# Redesigning a minibinder for a YbaB/EbfC family protein

Our target is a YbaB/EbfC family nucleoid-associated protein from a Candidatus Dojkabacteria bacterium.

Target sequence: MGIMNVPKAMYKAQQAKKQMSKIQVAGTSGSVSILMNGLNEIVEIEIDEEGLTDSDTISRDEFEKILKKLKDQFKNAMSDAKEQLEKEMMNSANLDDIKEMLGL

Starting minibinder: GDDDDDRRRRRDDDDRIRIASVRTFIAMILEYMMQRIARLQKENRKNAKDGKVDSDEIQKKIEKVIDESFDVLEALMKAFEDAWEKQKQ

Structure prediction before any mutation:
Amino acid sequence: MGIMNVPKAMYKAQQAKKQMSKIQVAGTSGSVSILMNGLNEIVEIEIDEEGLTDSDTISRDEFEKILKKLKDQFKNAMSDAKEQLEKEMMNSANLDDIKEMLGL
Amino acid sequence: GDDDDDRRRRRDDDDRIRIASVRTFIAMILEYMMQRIARLQKENRKNAKDGKVDSDEIQKKIEKVIDESFDVLEALMKAFEDAWEKQKQ
């Protein structure tokens, strides 16, 4: 009786994990965009390279400044993505769907 | 004779980097970074099988990967420019 419920509980847990992975949000800062899912995983990172400079060439010093700026933008985009995910997870419709799949 | 062996210091025109090269370096680092992040996330899933999900710990590890990846990019850029200057002799 209880043994027959273990495979069902594992299946429901896998379905809830799958539904959380479908929740996706984007965090942005400057040229950096990070796509994160409901499992708190990074799905994709994009950089808008056209926005880095309007010149065909840059100096070595300008390149180093761009790298430092991108590094800061990555960190800020990560923080923004986490904030957006917290807001999305507070959406009661998403929580209700997950509760229903788990039988809660 | 004339003494013109004194080489003039070149301006930094020889140090200019094409934006297409910058895009290539960024793309390489993004691929490297995503591979490392994917590995960390896979390891985190294995740890979560013990019934714990710690988003703060994984985030700190990801931030470290980002920092290290940018350090690698800076080192590659310097090595590339040094090799480029040797080739122009």
């Amino acid at each position: 009786m209880g043994i027959m419920n273990v495979p069902k509980a594992m299946y429901k847990a896998q379905q809830a994990k799958k539904q959380m992975s479908k929740i996706q949000v984007a965090g942005t800062s400057g040229s950096v965009s990070i796509l994160m899912n409901g499992l708190n995983e990074i799905v994709e990172i994009e950089i808008d390279e056209e926005g880095l400079t309007d010149s065909d060439t840059i100096s070595r010093d300008e390149f180093e400044k761009i790298l430092k700026k991108l590094k800061d933008q990555f960190k800020n985009a990560m923080s923004d993505a986490k904030e957006q995910l917290e807001k999305e997870m507070m959406n009661s419709a998403n929580l209700d769907d997950i509760k229903e799949m788990l039988g809660l | 004779g004339d003494d013109d062996d004194d080489r003039r210091r070149r301006r930094d025109d020889d140090d200019r980097i094409r934006i297409a090269s910058v895009r290539t370096f960024i793309a390489m680092i993004l691929e490297y970074m995503m591979q490392r992040i994917a590995r960390l996330q896979k390891e985190n899933r294995k740890n979560a099988k013990d019934g714990k999900v710690d988003s703060d710990e994984i985030q700190k590890k990801i931030e470290k990967v980002i920092d290290e990846s940018f350090d690698v990019l800076e080192a590659l850029m310097k090595a590339f420019e040094d090799a480029w200057e040797k080739q122009k002799q």

Every structure and outcome we discuss comes from computational prediction, with nothing measured at the bench.

## Round 1: Positions 16, 30, 34 and 41

We begin with four binder replacements, Arg16→Leu, Leu30→Tyr, Met34→Val and Gln41→Lys, which together rank far lower than the starting design.

Originally, Arg16 on the binder's strand hydrogen-bonds to target Thr57. Along the first helix, Leu30 and Met34 cover a hydrophobic patch formed by target Ile42, Ile45, Ile47 and Phe74, while Gln41 hydrogen-bonds to the Ile42 backbone. The variant has no reliable predicted placement on the target, so we cannot say which change is responsible. We stay with the starting sequence as our working design.

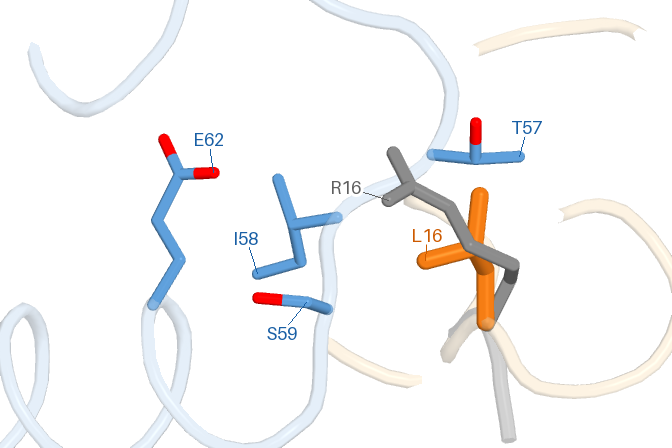
Arg16→Leu near target Thr57, Ile58, Ser59 and Glu62, with the old side chain in gray, the new one in orange and target residues in blue. These views use one predicted model apiece and draw its polar contacts as dashes; the description keeps to bonds found in a majority of the models.

## Round 2: Position 49

Lys49→Gly is predicted to be harmless, though it brings no gain. Neither residue makes lasting contact with the target from this spot on the first helix, which probably explains why a whole side chain can go unmissed. We keep lysine.

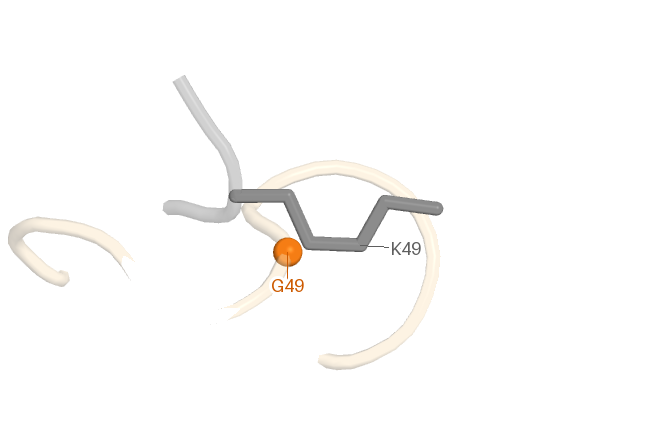
Lys49→Gly, with no target residue close enough to draw.

## Round 3: Positions 25 and 29

Next come Phe25→Tyr and Ile29→Leu, and the pair ranks higher.

Both sit on the first helix. Tyrosine rests against target Phe63 as phenylalanine did, preserving the aromatic pairing while adding a hydroxyl. Position 29 has no consistent target partner before or after. These contacts do not explain the gain, and we cannot credit either replacement alone. Both enter the working design.

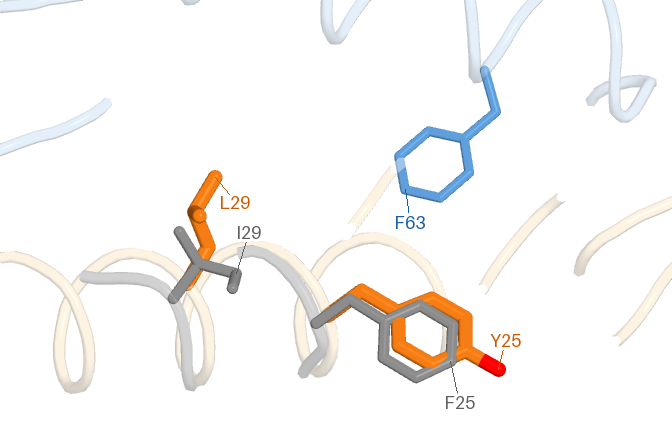
Phe25→Tyr and Ile29→Leu, shown with target Phe63.

## Round 4: Position 77

On the second helix, Met77→Ile leaves the ranking essentially unchanged. The flexible methionine and the branched isoleucine both lie against target Phe63, so hydrophobic character may matter more here than exact shape. Methionine stays.

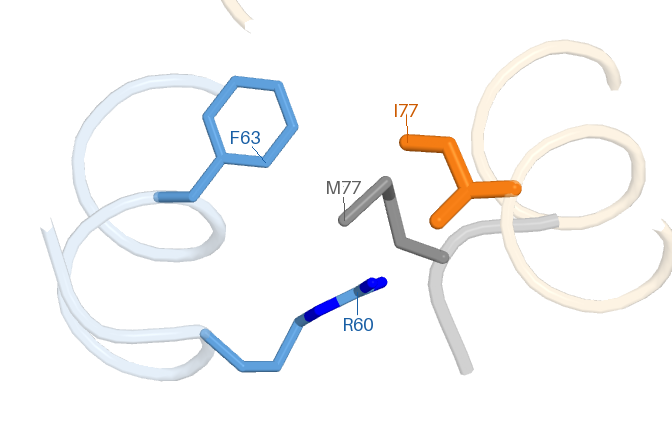
Met77→Ile beside target Arg60 and Phe63.

## Round 5: Position 22

Val22→Arg is predicted to be harmful.

Valine, on the first helix, nestles against target Ile58 and Phe63. Arginine reaches the same residues, but brings a long, charged side chain to a greasy site and gains no salt bridge. The likely cost is crowding, or a charge partly shielded from water. We retain valine.

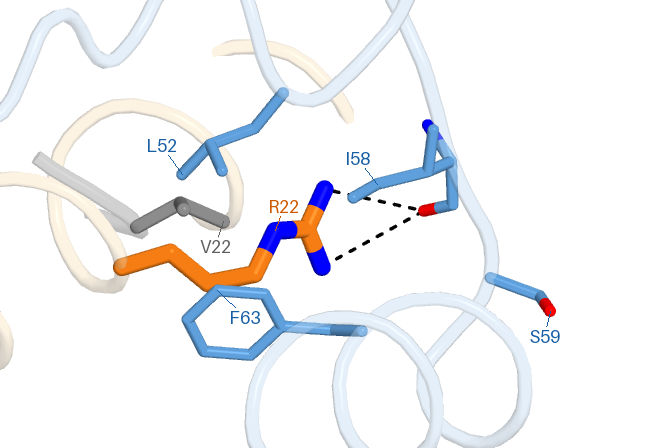
Val22→Arg among target Leu52, Ile58, Ser59 and Phe63.

## Round 6: Position 62

With Ile62→Glu, the design ranks lower.

This isoleucine on the binder's second helix touches target Met78. Glutamate keeps that contact and adds a salt bridge to target Lys82. Why might an extra interaction fail to pay? A salt bridge competes with water, and it may not make up for putting a carboxylate where a hydrophobic side chain sat. Isoleucine remains.

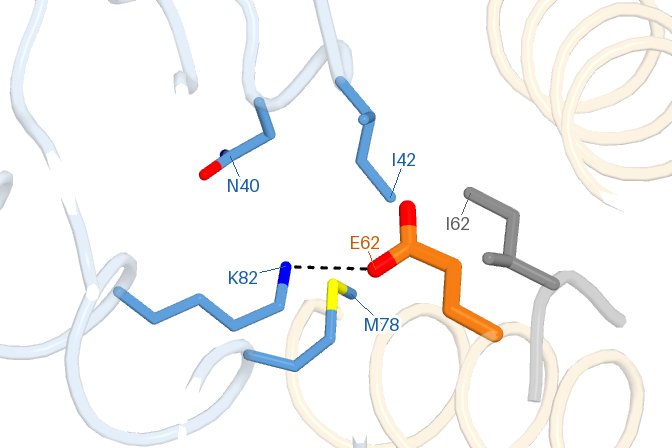
Ile62→Glu with target Asn40, Ile42, Met78 and Lys82.

## Round 7: Positions 16 and 30

The combination of Arg16→Thr and Leu30→Phe is predicted to be harmful.

The short threonine loses arginine's hydrogen bonds to target Thr57 and only grazes that residue and Ile58. Phenylalanine keeps leucine's contacts with target Ile45 and Ile47 and also reaches Phe74, though more contact need not mean a better fit. Either the thinner strand contact or the bulkier ring could be responsible. Neither goes forward.

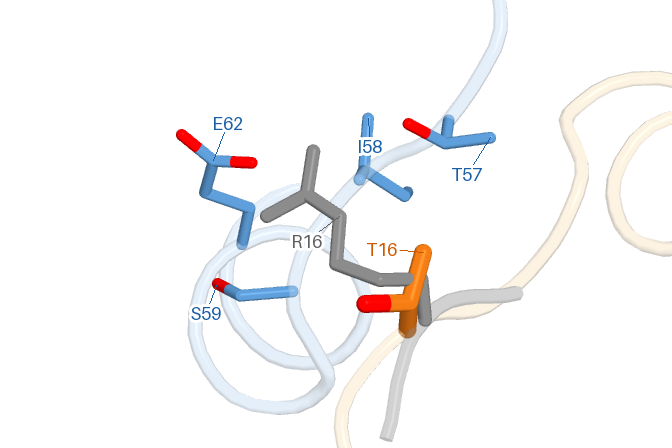
Arg16→Thr near target Thr57, Ile58, Ser59 and Glu62.

## Round 8: Positions 14 and 16

Now we try Asp14→Arg with Arg16→Tyr, and the ranking holds about level.

Position 14, in a binder loop, stays clear of the target with either charge. Tyr16 gives up the hydrogen bonds to target Thr57 but lies along Thr57, Ile58 and Ser59, so its broad ring may compensate. The working design is unchanged.

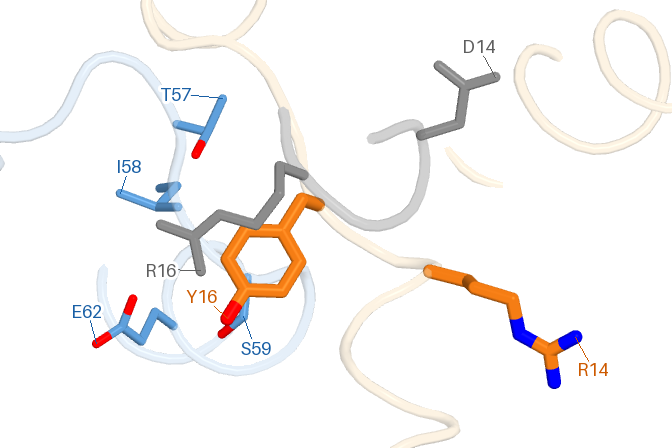
Arg16→Tyr and Asp14→Arg, shown with target Thr57, Ile58, Ser59 and Glu62.

## Round 9: Position 16

Arg16→Ile, on its own, is predicted to be harmless.

Isoleucine keeps only a packing contact with target Thr57, while elsewhere binder Ile62 picks up target Ile42. So arginine's hydrogen bonds appear dispensable. That points some suspicion at Phe30 in round 7, although threonine was never tested alone. With nothing gained, we keep Arg16.

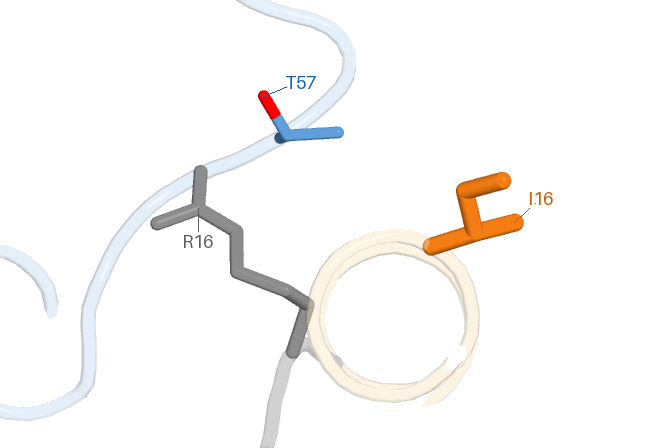
Arg16→Ile beside target Thr57, with the old binder laid onto the new pose.

## Round 10: Position 74

Reversing a charge on the second helix, Glu74→Lys is predicted to be helpful.

Both side chains merely brush target Leu67, so direct contacts do not account for the result. Longer-range electrostatics or an effect on the binder's own helix could contribute, but that is conjecture. Lys74 joins the working design.

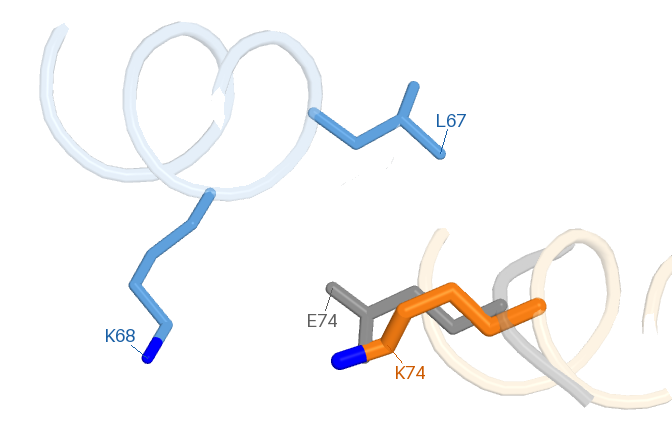
Glu74→Lys near target Leu67 and Lys68.

## Round 11: Position 59

Gln59→Lys ranks neither higher nor lower to any real extent. Glutamine, on the second helix, skims target Met78 and Lys82, and lysine loses even that, while binder Gln41 gains packing with target Ile42. Such a marginal contact seems to cost little when lost. We leave glutamine in place.

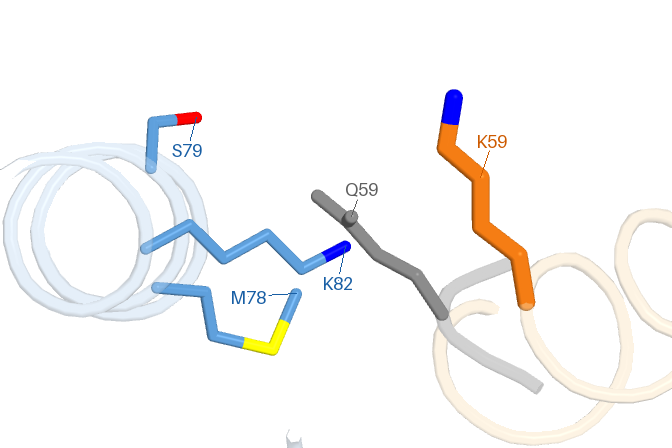
Gln59→Lys near target Met78, Ser79 and Lys82.

## Round 12: Position 25

Returning to the first helix, Tyr25→Glu ranks lower.

The contact with target Phe63 disappears along with the ring. Elsewhere, binder Asp15 gains a salt bridge to target Arg60, and binder Arg23 a hydrogen bond to the target's Glu49 backbone, but these do not rescue the design. We can infer that position 25 benefits from an aromatic surface facing Phe63. Tyrosine stays.

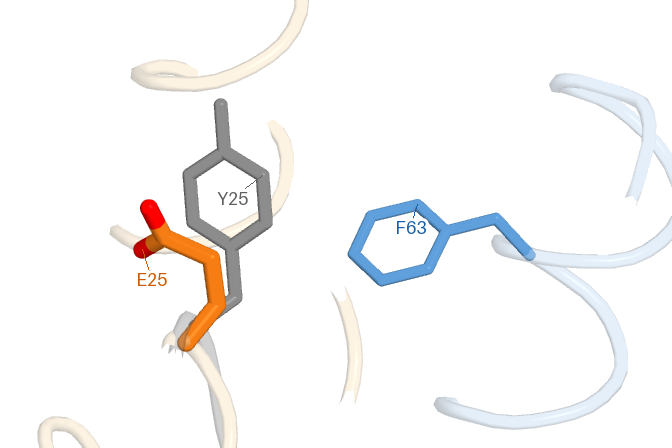
Tyr25→Glu beside target Phe63.

## Round 13: Positions 19, 30, 63 and 70

Taken together, Ile19→Thr, Leu30→Met, Glu63→Ser and Phe70→Ser are predicted to be very harmful.

Thr19 keeps isoleucine's contacts and adds hydrogen bonds to the backbone of target Ser55 and Asp56. Position 63 remains peripheral. Met30, however, loses target Phe74, and binder Arg16 loses a salt bridge to target Glu62.

Now consider Phe70 on the binder's second helix. Its ring spans target Leu67, Leu70, Lys71 and Phe74, whereas serine scarcely reaches Leu67. That lost hydrophobic cover is the most plausible cause, though it is not isolated. We discard all four.

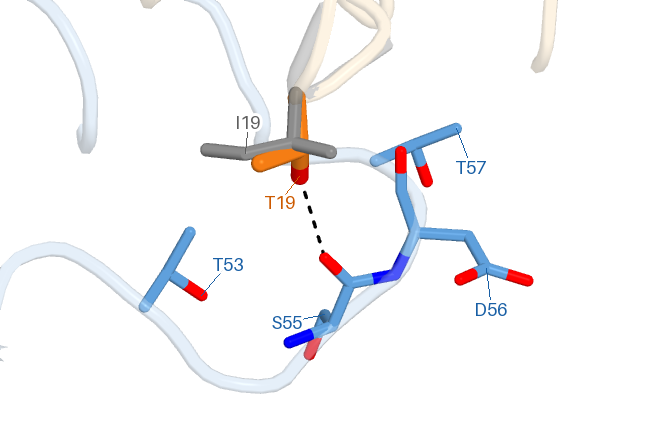
Ile19→Thr with target Thr53, Ser55, Asp56 and Thr57.

## Round 14: Positions 22 and 37

The pair Val22→Ile and Ile37→Val ranks lower.

Both first-helix positions keep their target partners: Ile58 and Phe63 for position 22, and Ile42 for position 37. Elsewhere, binder Gln59 gains a hydrogen bond to target Lys82, and the salt bridge from binder Arg16 to target Glu62 is lost. An added carbon may crowd position 22, which would fit round 5, or a missing one may loosen position 37. We take neither.

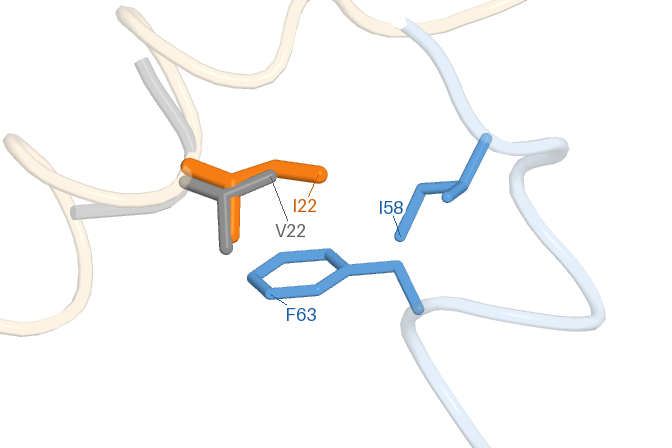
Val22→Ile against target Ile58 and Phe63.

## Round 15: Positions 14, 15, 18 and 19

Around the binder's strand, we make Asp14→Asn, Asp15→Ile, Arg18→Ser and Ile19→Leu, and the set is predicted to be helpful.

Asn14 stays away from the target, and Ser18, like arginine, only skims target Asp56 and Thr57. Leu19 lets go of target Thr53 but keeps its packing and backbone hydrogen bond with Asp56. In the loop, where Asp15 made only glancing contacts, Ile15 forms a backbone hydrogen bond with target Arg60. Binder Ile26 also gains target Glu49.

Isoleucine favors an extended backbone, so it may lengthen the pairing between the two strands, although no replacement is tested alone. Notice that Arg16's salt bridge to target Glu62 disappears here too, so it seems inessential. All four go into the working design.

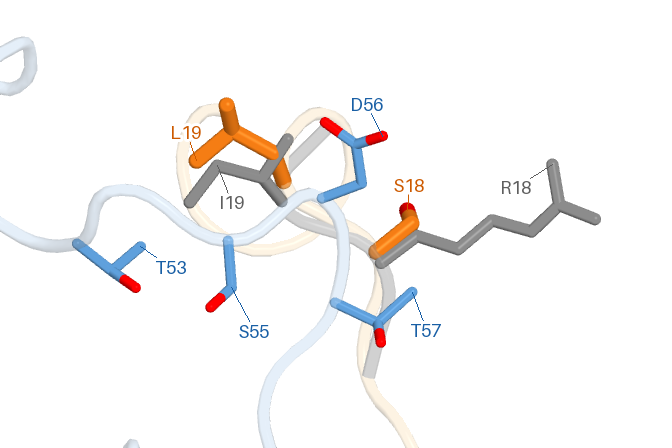
Ile19→Leu and Arg18→Ser alongside target Thr53, Ser55, Asp56 and Thr57.

## Round 16: Position 13

Asp13→Arg is predicted to be harmless, with no clear benefit. Aspartate in this binder loop has no regular target partner, and arginine just grazes target Ser59, probably too lightly to matter. We keep aspartate.

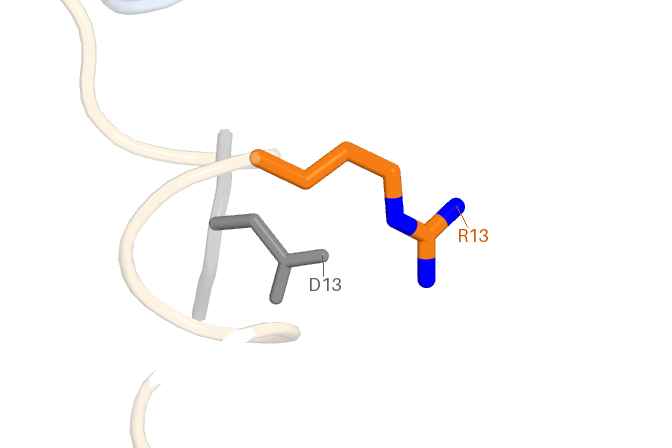
Asp13→Arg, with no target residue near enough to be shown.

## What the predictions favor for this target

Our best design is the one from round 15, carrying Asp14→Asn, Asp15→Ile, Arg18→Ser, Ile19→Leu, Phe25→Tyr, Ile29→Leu and Glu74→Lys. It ranks far higher than the start, and its interface is predicted with confidence.

Final minibinder: GDDDDDRRRRRDDNIRISLASVRTYIAMLLEYMMQRIARLQKENRKNAKDGKVDSDEIQKKIEKVIDESFDVLKALMKAFEDAWEKQKQ

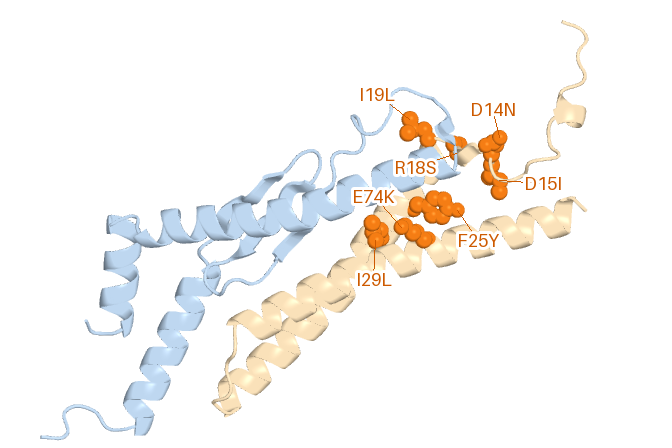
The whole final complex, with the target in pale blue, the binder in pale orange and side chains that differ from the start as orange spheres.

So what does this target want? First, the predictions favor backbone pairing, with binder Ile15, Ile17 and Leu19 hydrogen-bonding to target Arg60, Ile58 and Asp56. Within that stretch, position 16 accepts arginine, isoleucine or, in the pairing tried, tyrosine.

Second, they favor well-fitted hydrophobic cover. Around target Phe63, that means a small valine at binder position 22, an aromatic ring at 25, and methionine or isoleucine at 77. Binder Ile26, Leu30, Met33, Met34 and Ile37 cover the patch formed by target Ile42, Ile45, Ile47 and Phe74. Binder Phe70 lies across the target's helix, and Ile62 meets target Met78. The case for Leu30, Met34, Ile37 and Phe70 rests on contacts and grouped replacements, while Ile26 and Met33 were never varied.

Third, the modelled salt bridges sit around this core, joining binder Arg23, Arg45, Asp67 and Glu81 to target Glu49, Glu41, Lys71 and Lys75, and Arg60, respectively. Lysine is favored over glutamate at binder position 74, for reasons the contacts leave open.

Finally, the predictions argue against arginine at binder position 22 and glutamate at 25 or 62, and suggest caution about shrinking Phe70. On this surface, trading a hydrophobic side chain at the interface for a charged one is expected to cost more than it returns, even when a new salt bridge forms.